Design review of a minibinder against the Clostridium transcriptional repressor DicA

Target sequence: MDIKRIIANNIYILRTKHDLTQQEFADKLSVKFTRGHISRIELANHIPSAEFIKAVSDAFNVSADWIMGTTGKEIPESSDTPIVTNVTTREVDLLLSFRALSNEVQHRILDLIQSILKSTS

Starting binder: SNRAKATLLAGIAQLTLDAPTDPRAARNLEALLDYYESSKRRGRDMLETFANQARATAKLSPQSKIDDYLPQ

Computed backbone of the complex, before any changes:
């Protein structure tokens, strides 16, 4: 599948969903891009830069993965799931290790932790 | 105290980190959970006893294994 066509289709969908002209779409981006640049992308004549993809992602709150067609979700996982930012590698490792334990063990650990947090000294 | 809670929570975090790949850590985690659940049936004073013993017997830090803090 042609990446230029995938991006072209998703930019067109996003722009038309918001009832924007190509110029208005360009004007919403935090980085300056011309209407002609938008047109070339939508015609699948140009693969957009990472800078363009980030600017669209930021302006319209869509994931870069959606723009590039690696996920079906237009909007990133949002308010229904907590957004966790600024996590360390050690914190990621802890989460993955916890998830590798059985559901029974996970519940037992959480019960212990809650008991510790509720205890008075 | 808050220091004792933080030290115990750090030990639990270390055991959780190690348990999927280290059978010794997995056994220690299971023993800790069994001890806690037995102590819970006997009352909340067992948690304070557990925390006091951990403070008395080992330097409690994120780098320390929980087995340094378990009752003998």
């Amino acid at each position: 599948m042609d990446i230029k066509r995938i991006i072209a289709n998703n930019i067109y969908i996003l722009r038309t969903k918001h009832d924007l002209t190509q110029q208005e779409f360009a004007d919403k981006l935090s980085v300056k891009f011309t209407r002609g640049h938008i047109s070339r992308i939508e015609l699948a004549n140009h693969i957009p830069s990472a800078e363009f993809i980030k600017a669209v992602s930021d302006a319209f709150n869509v994931s870069a993965d959606w723009i590039m067609g690696t996920t079906g979700k237009e909007i990133p996982e949002s308010s229904d799931t907590p957004i966790v930012t600024n996590v360390t590698t050690r914190e990621v490792d802890l989460l993955l290790s916890f998830r590798a334990l059985s559901n029974e063990v996970q519940h037992r650990i959480l019960d212990l932790i809650q008991s510790i947090l509720k205890s008075t000294s | 105290s808050n220091r004792a809670k933080a030290t115990l929570l750090a030990g639990i975090a270390q055991l959780t980190l190690d348990a999927p790949t280290d059978p010794r850590a997995a056994r220690n985690l299971e023993a800790l959970l069994d001890y806690y659940e037995s102590s819970k049936r006997r009352g909340r004073d067992m948690l304070e006893t557990f925390a006091n013993q951990a403070r008395a017997t080992a330097k409690l830090s994120p780098q320390s294994k929980i087995d340094d803090y378990l009752p003998q």

All structures here are computed models of the target with its binder, and every binding outcome is a prediction drawn from them, not a measurement.

Step 1. The replacement p.Thr16Ile gave a predicted gain over the starting binder and became the running best. In the binder's first helix, Thr16 had rested against target Leu94 and Phe98; isoleucine kept both and also reached Ser97 and Ile109. Exchanging a hydroxyl for more hydrocarbon probably suited this largely nonpolar patch.

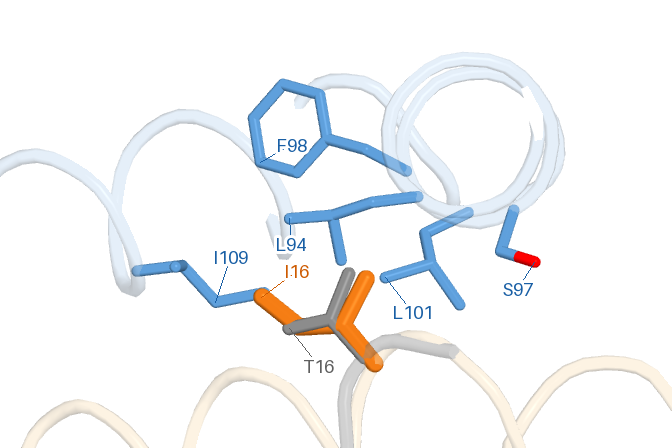
The p.Thr16Ile site, with the old side chain in gray, the new one in orange, and target Leu94, Ser97, Phe98, Leu101 and Ile109 in blue. In every panel, a dashed line is a polar contact in that particular model; the text counts only contacts that most of the models share.

Step 2. Together, p.Leu8Ala and p.Glu30Asp left the prediction essentially unchanged, and neither was kept. Leu8, in the first helix, had packed against target Ile116, which the small alanine only grazed. In the second helix, Asp30 preserved the salt bridge that glutamate had made with target Arg108. Both replacements may have been tolerated, or their effects may have cancelled.

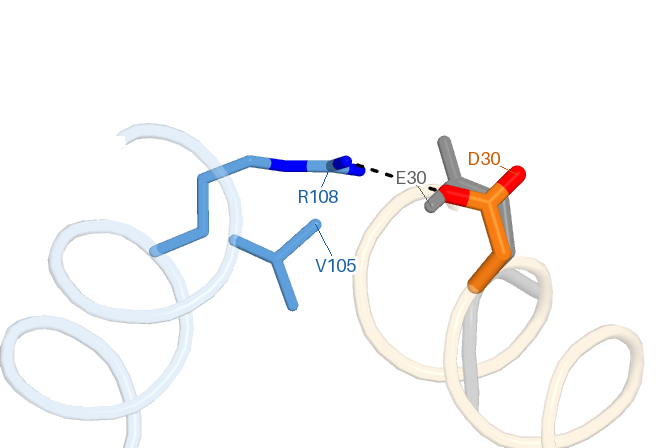
The binder's p.Glu30Asp beside target Val105 and Arg108.

Step 3. With p.Leu9Arg came a predicted loss. The first-helix leucine had lain against target Ile113 and Ile116, whereas arginine merely brushed Ile116, and binder Leu32 also came away from target Leu112. A charged group was probably a poor match for these aliphatic side chains.

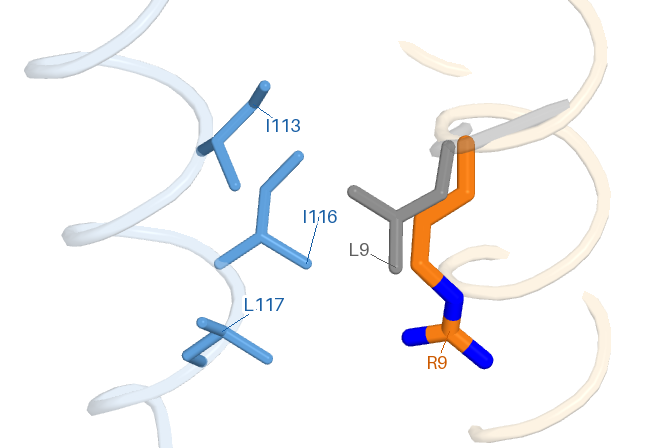
The p.Leu9Arg replacement with target Ile113, Ile116 and Leu117.

Step 4. Combining p.Leu17Ser and p.Tyr36Leu produced a predicted loss. Leu17, in the first helix, had packed against target Asp93 and Leu94 and made a backbone hydrogen bond to Ser97; serine only skimmed Leu94 and Ser97. Tyr36, in the second helix, had hydrogen-bonded to target Asp111 and covered Asp111, Leu112 and Ser115, while leucine, lacking the ring and hydroxyl, retained only Leu112.

Binder Ile16 picked up target Leu101, but binder Ile12, Leu29 and Leu32 lost their packing. Either replacement could have been responsible.

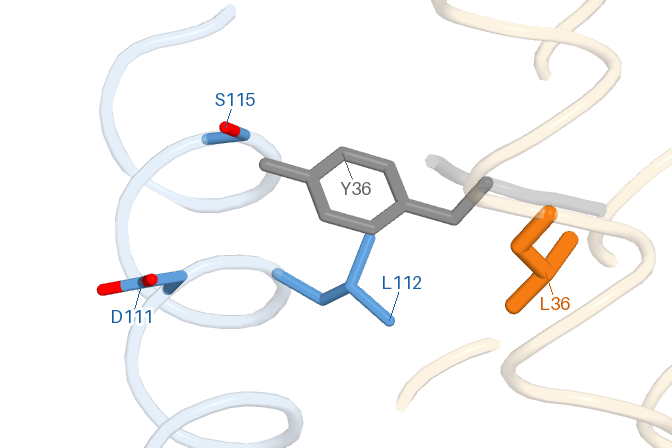
The p.Tyr36Leu site facing target Asp111, Leu112 and Ser115.

Step 5. The pair p.Lys5His and p.Leu33Ile led to a large predicted loss. In the first helix, histidine kept lysine's contact with target Ile116 and still hydrogen-bonded to Ser119, but packed on Thr120 instead of Ser119. In the second, Ile33 held target Arg108 and Ile109 but missed Leu112, perhaps because it branches closer to the backbone than leucine. Binder Pro20 also left target Ala100, and binder Glu30 lost its bridge to target Arg108. The two effects could not be separated.

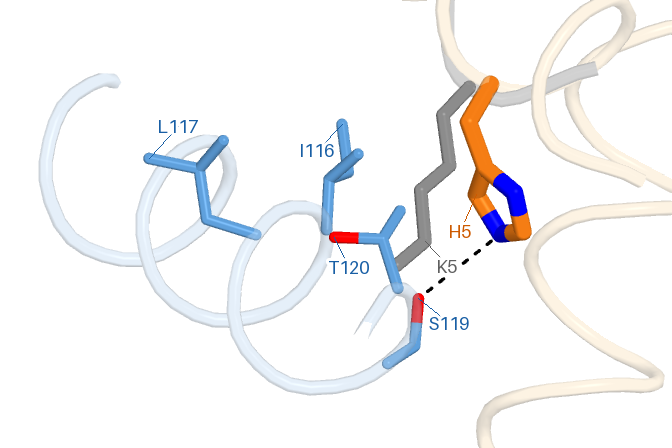
The p.Lys5His replacement near target Ile116, Leu117, Ser119 and Thr120.

Step 6. On its own, p.Leu33Trp caused a large predicted loss. Leu33 had fitted against target Arg108, Ile109 and Leu112, and with tryptophan the binder could not be placed reliably. The indole ring was probably too bulky, which suggested that shape mattered here as well as hydrophobicity.

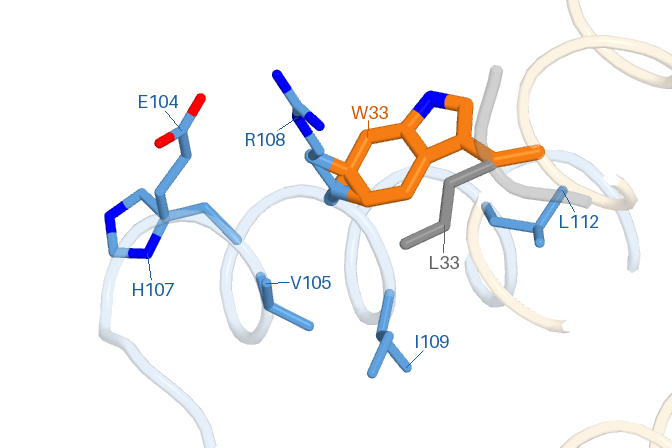
The p.Leu33Trp site among target Val105, Arg108, Ile109 and Leu112.

Step 7. A predicted loss followed p.Lys40Met. The second-helix lysine had formed a salt bridge with target Asp111, while methionine, similar in length but uncharged, found no lasting partner. Binder Tyr36 also lost a hydrogen bond to that aspartate, so the positive charge may have helped organize both interactions.

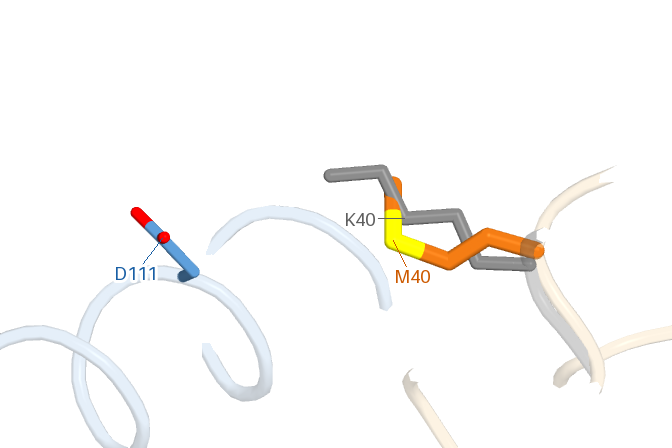
The binder's p.Lys40Met opposite target Asp111.

Step 8. Made together, p.Glu30Asp and p.Leu47Glu yielded a predicted gain, and both entered the running best. Asp30 again maintained the bridge to target Arg108. In the third helix, Leu47 had leaned on target Ser119 and Ser121, and glutamate instead hydrogen-bonded to Ser119, a plausible fit for this polar end of the target.

Binder Phe50 now settled against target Ser115, Ile116 and Ser119, although binder Leu32 slipped off target Leu112. The new third-helix contacts might explain the gain, but neither replacement was tested alone.

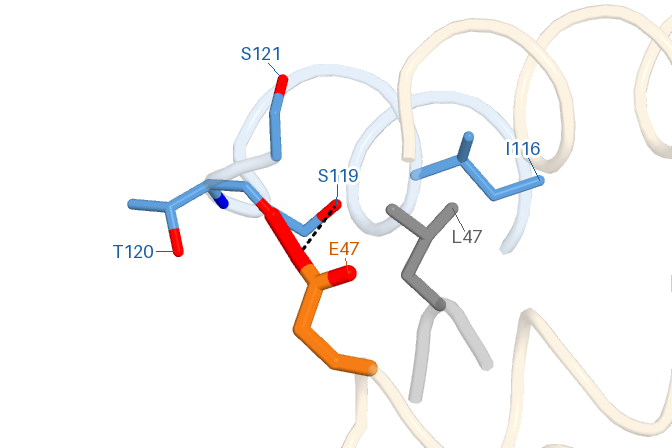
The p.Leu47Glu replacement with target Ile116, Ser119, Thr120 and Ser121.

Step 9. The outcome of p.Phe50Thr was a predicted loss. The third-helix ring had spanned target Ser115, Ile116 and Ser119, whereas threonine made only glancing contact with Leu112. Small gains at binder Leu32, Tyr36 and Glu47 apparently could not make up for the broad aromatic surface.

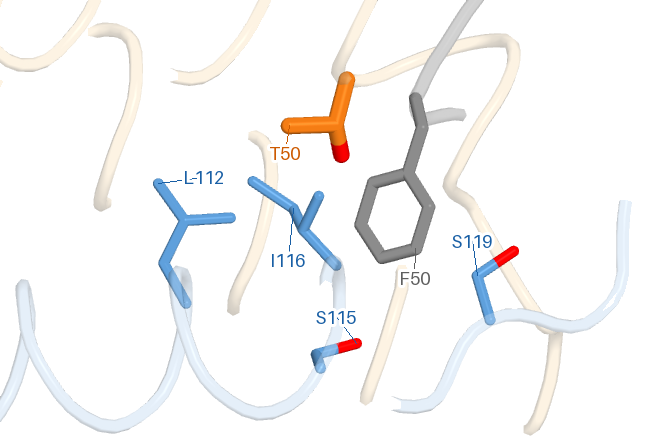
The p.Phe50Thr site with target Leu112, Ser115, Ile116 and Ser119.

Step 10. Pairing p.Leu17Gln with p.Glu47Pro resulted in a predicted loss. Gln17 kept leucine's contact with target Leu94 but not Asp93. Pro47 touched target Ser119 without glutamate's hydrogen bond, and proline can also distort a helix. Binder Phe50 withdrew from target Ser115 and Ser119, and binder Asp30 lost its salt bridge, despite added contacts at binder Leu32 and Tyr36. Each replacement's share remained unclear.

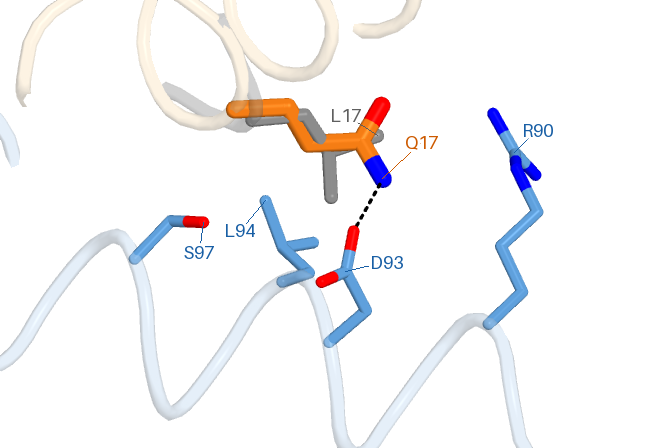
The p.Leu17Gln replacement beside target Arg90, Asp93, Leu94 and Ser97.

Step 11. The single replacement p.Glu37Leu brought a large predicted loss. Glu37, in the second helix, had both lain along target Arg108 and paired with its charge; leucine made no persistent contact. Binder Tyr36 gained a hydrogen bond to target Ser115, but the acid's pairing with the arginine seemed to matter much more.

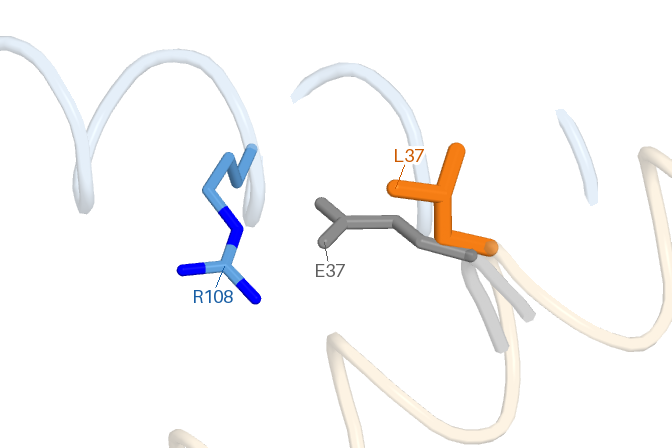
The binder's p.Glu37Leu opposite target Arg108.

Step 12. For p.Asn2His with p.Ile16Lys, the result was a large predicted loss, and no dependable complex emerged. Asn2, at the start of the first helix, had scarcely met target Ser121, while Ile16 had nestled among target Leu94, Ser97, Phe98 and Ile109. Putting a charge into that patch was the likelier cause, though it was not isolated.

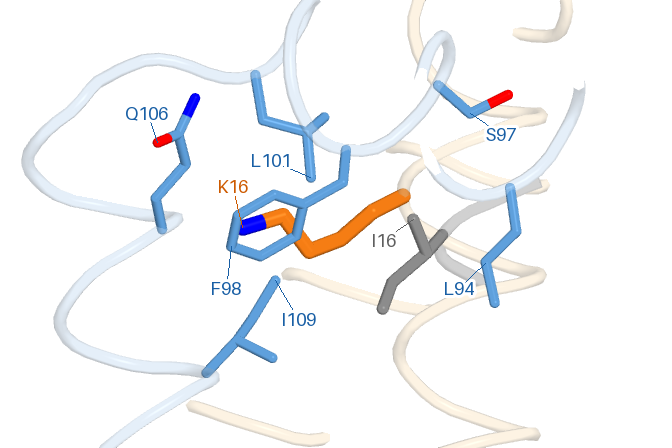
The p.Ile16Lys variant laid onto the earlier design's pose, with target Leu94, Phe98, Leu101 and Ile109.

Step 13. Introducing p.Ile12Phe and p.Ile16Asn also gave a large predicted loss, leaving the binder's placement uncertain. Ile12 had packed against target Leu112, one helical turn from binder Ile16. Phenylalanine may have crowded that contact, asparagine may have put an unsatisfied amide into the nonpolar patch, or both.

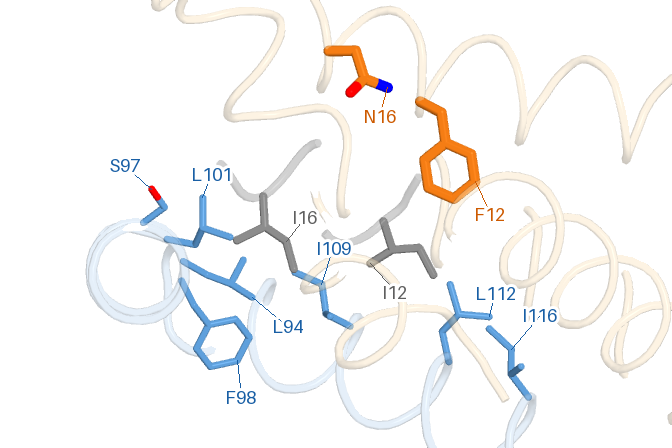
The p.Ile12Phe and p.Ile16Asn variant laid onto the earlier design's pose, with target Leu94, Phe98, Ile109, Leu112 and Ile116.

Step 14. A large predicted loss resulted from p.Leu29Phe. The second-helix leucine had sat against target Ile109, and the phenylalanine variant had no trustworthy bound arrangement. As at binder position 33, there was probably too little room for a rigid ring.

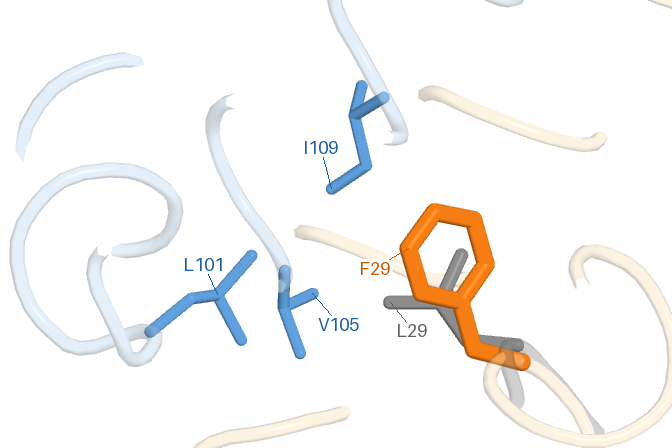
The p.Leu29Phe site near target Leu101, Val105 and Ile109.

Step 15. The combination of p.Ile16Thr and p.Thr57Val ended in a large predicted loss, with no reliable model of the complex. Thr57, in the third helix, had made no stable target contact. Giving up Ile16's packing probably cost something, but the starting binder had docked with threonine there, so the earlier contacts did not explain a loss this severe.

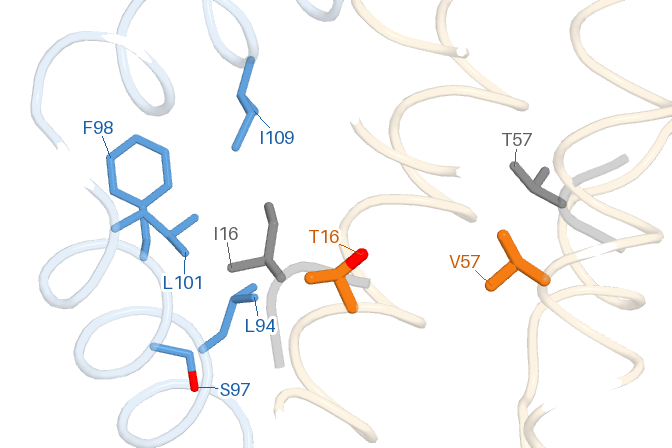
The p.Ile16Thr and p.Thr57Val variant laid onto the earlier design's pose, with target Leu94, Ser97, Phe98 and Ile109.

Step 16. Making p.Met46Ser gave a predicted loss. The third-helix methionine had only grazed target Ser115, serine had no consistent contact, and binder Leu32 regained target Leu112. These small shifts explained little; methionine may instead have supported the binder's own fold.

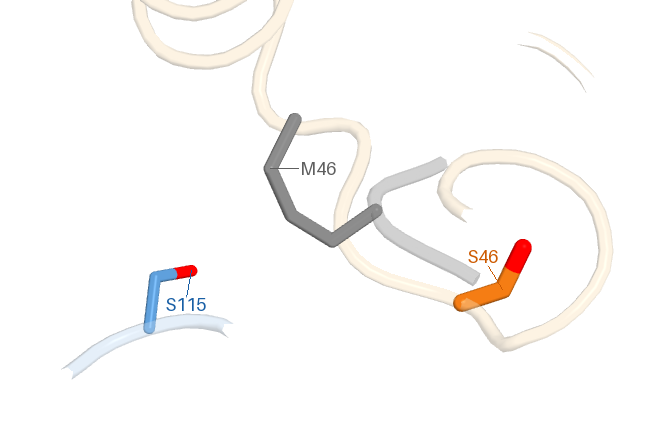
The binder's p.Met46Ser near target Ser115.

Step 17. After p.Leu32Lys there was no clear predicted change, and the running best stood. Leu32, in the second helix, had been at the margin of target Leu112, and lysine did not engage the target. Binder Tyr36 lost contacts with target Asp111 and Ser115, while binder Ser1, Lys5 and Glu47 gained hydrogen bonds to target Ser121, Leu117 and Thr120, respectively. These shifts may have offset one another.

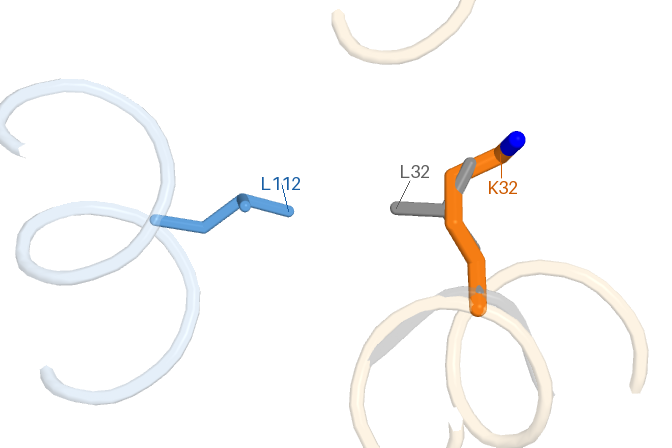
The p.Leu32Lys replacement beside target Leu112.

Step 18. With p.Gln53Met, the binder showed a predicted gain, and the replacement joined the running best. The third-helix glutamine had hardly reached target Leu112, whereas methionine packed against it. A flexible nonpolar chain probably suited that leucine better than an amide did, even though binder Tyr36 stopped packing on target Asp111.

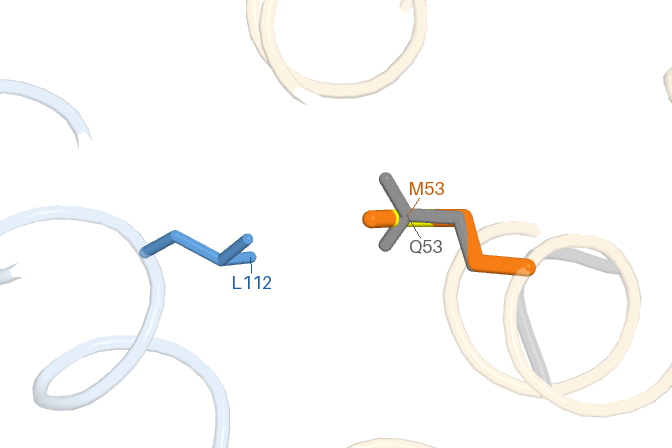
The binder's p.Gln53Met beside target Leu112.

The best design overall carried p.Thr16Ile, p.Glu30Asp, p.Leu47Glu and p.Gln53Met. It showed a large predicted gain over the starting binder, and its interface was modelled with confidence.

Final binder: SNRAKATLLAGIAQLILDAPTDPRAARNLDALLDYYESSKRRGRDMEETFANMARATAKLSPQSKIDDYLPQ

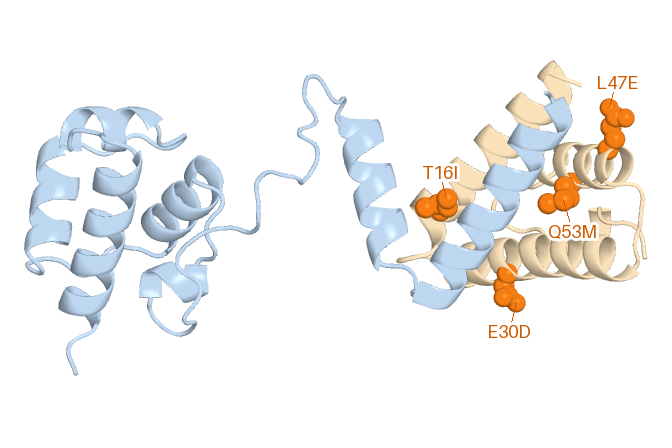
The whole final complex, with the target in pale blue, the binder in pale orange, and side chains that differ from the start as orange spheres.

The predictions favored close-fitting nonpolar side chains along the target surface formed by Leu94, Phe98, Ile109, Leu112, Ile113 and Ile116. On the binder, that meant leucine at 9, 29 and 33, isoleucine at 16, methionine at 53 and an aromatic ring at 50. Binder Ile12, Leu17 and Tyr36 also belonged to the interface, although they were changed only in pairs.

Beside that surface, the models favored complementary charge: binder Glu37, accompanied by Asp30 and Asp34, against target Arg108, and binder Lys40 against target Asp111. Glutamate at binder position 47 was part of a favorable pair, but its hydrogen bond was absent from the final model, and position 32 tolerated lysine.

The predictions argued against large rings at binder positions 29 and 33, removing the charge at 37 or 40, and trimming 46 or 50 to small polar residues. They also disfavored arginine at 9 and, on the evidence of paired replacements, polar or charged side chains at 16 and 17.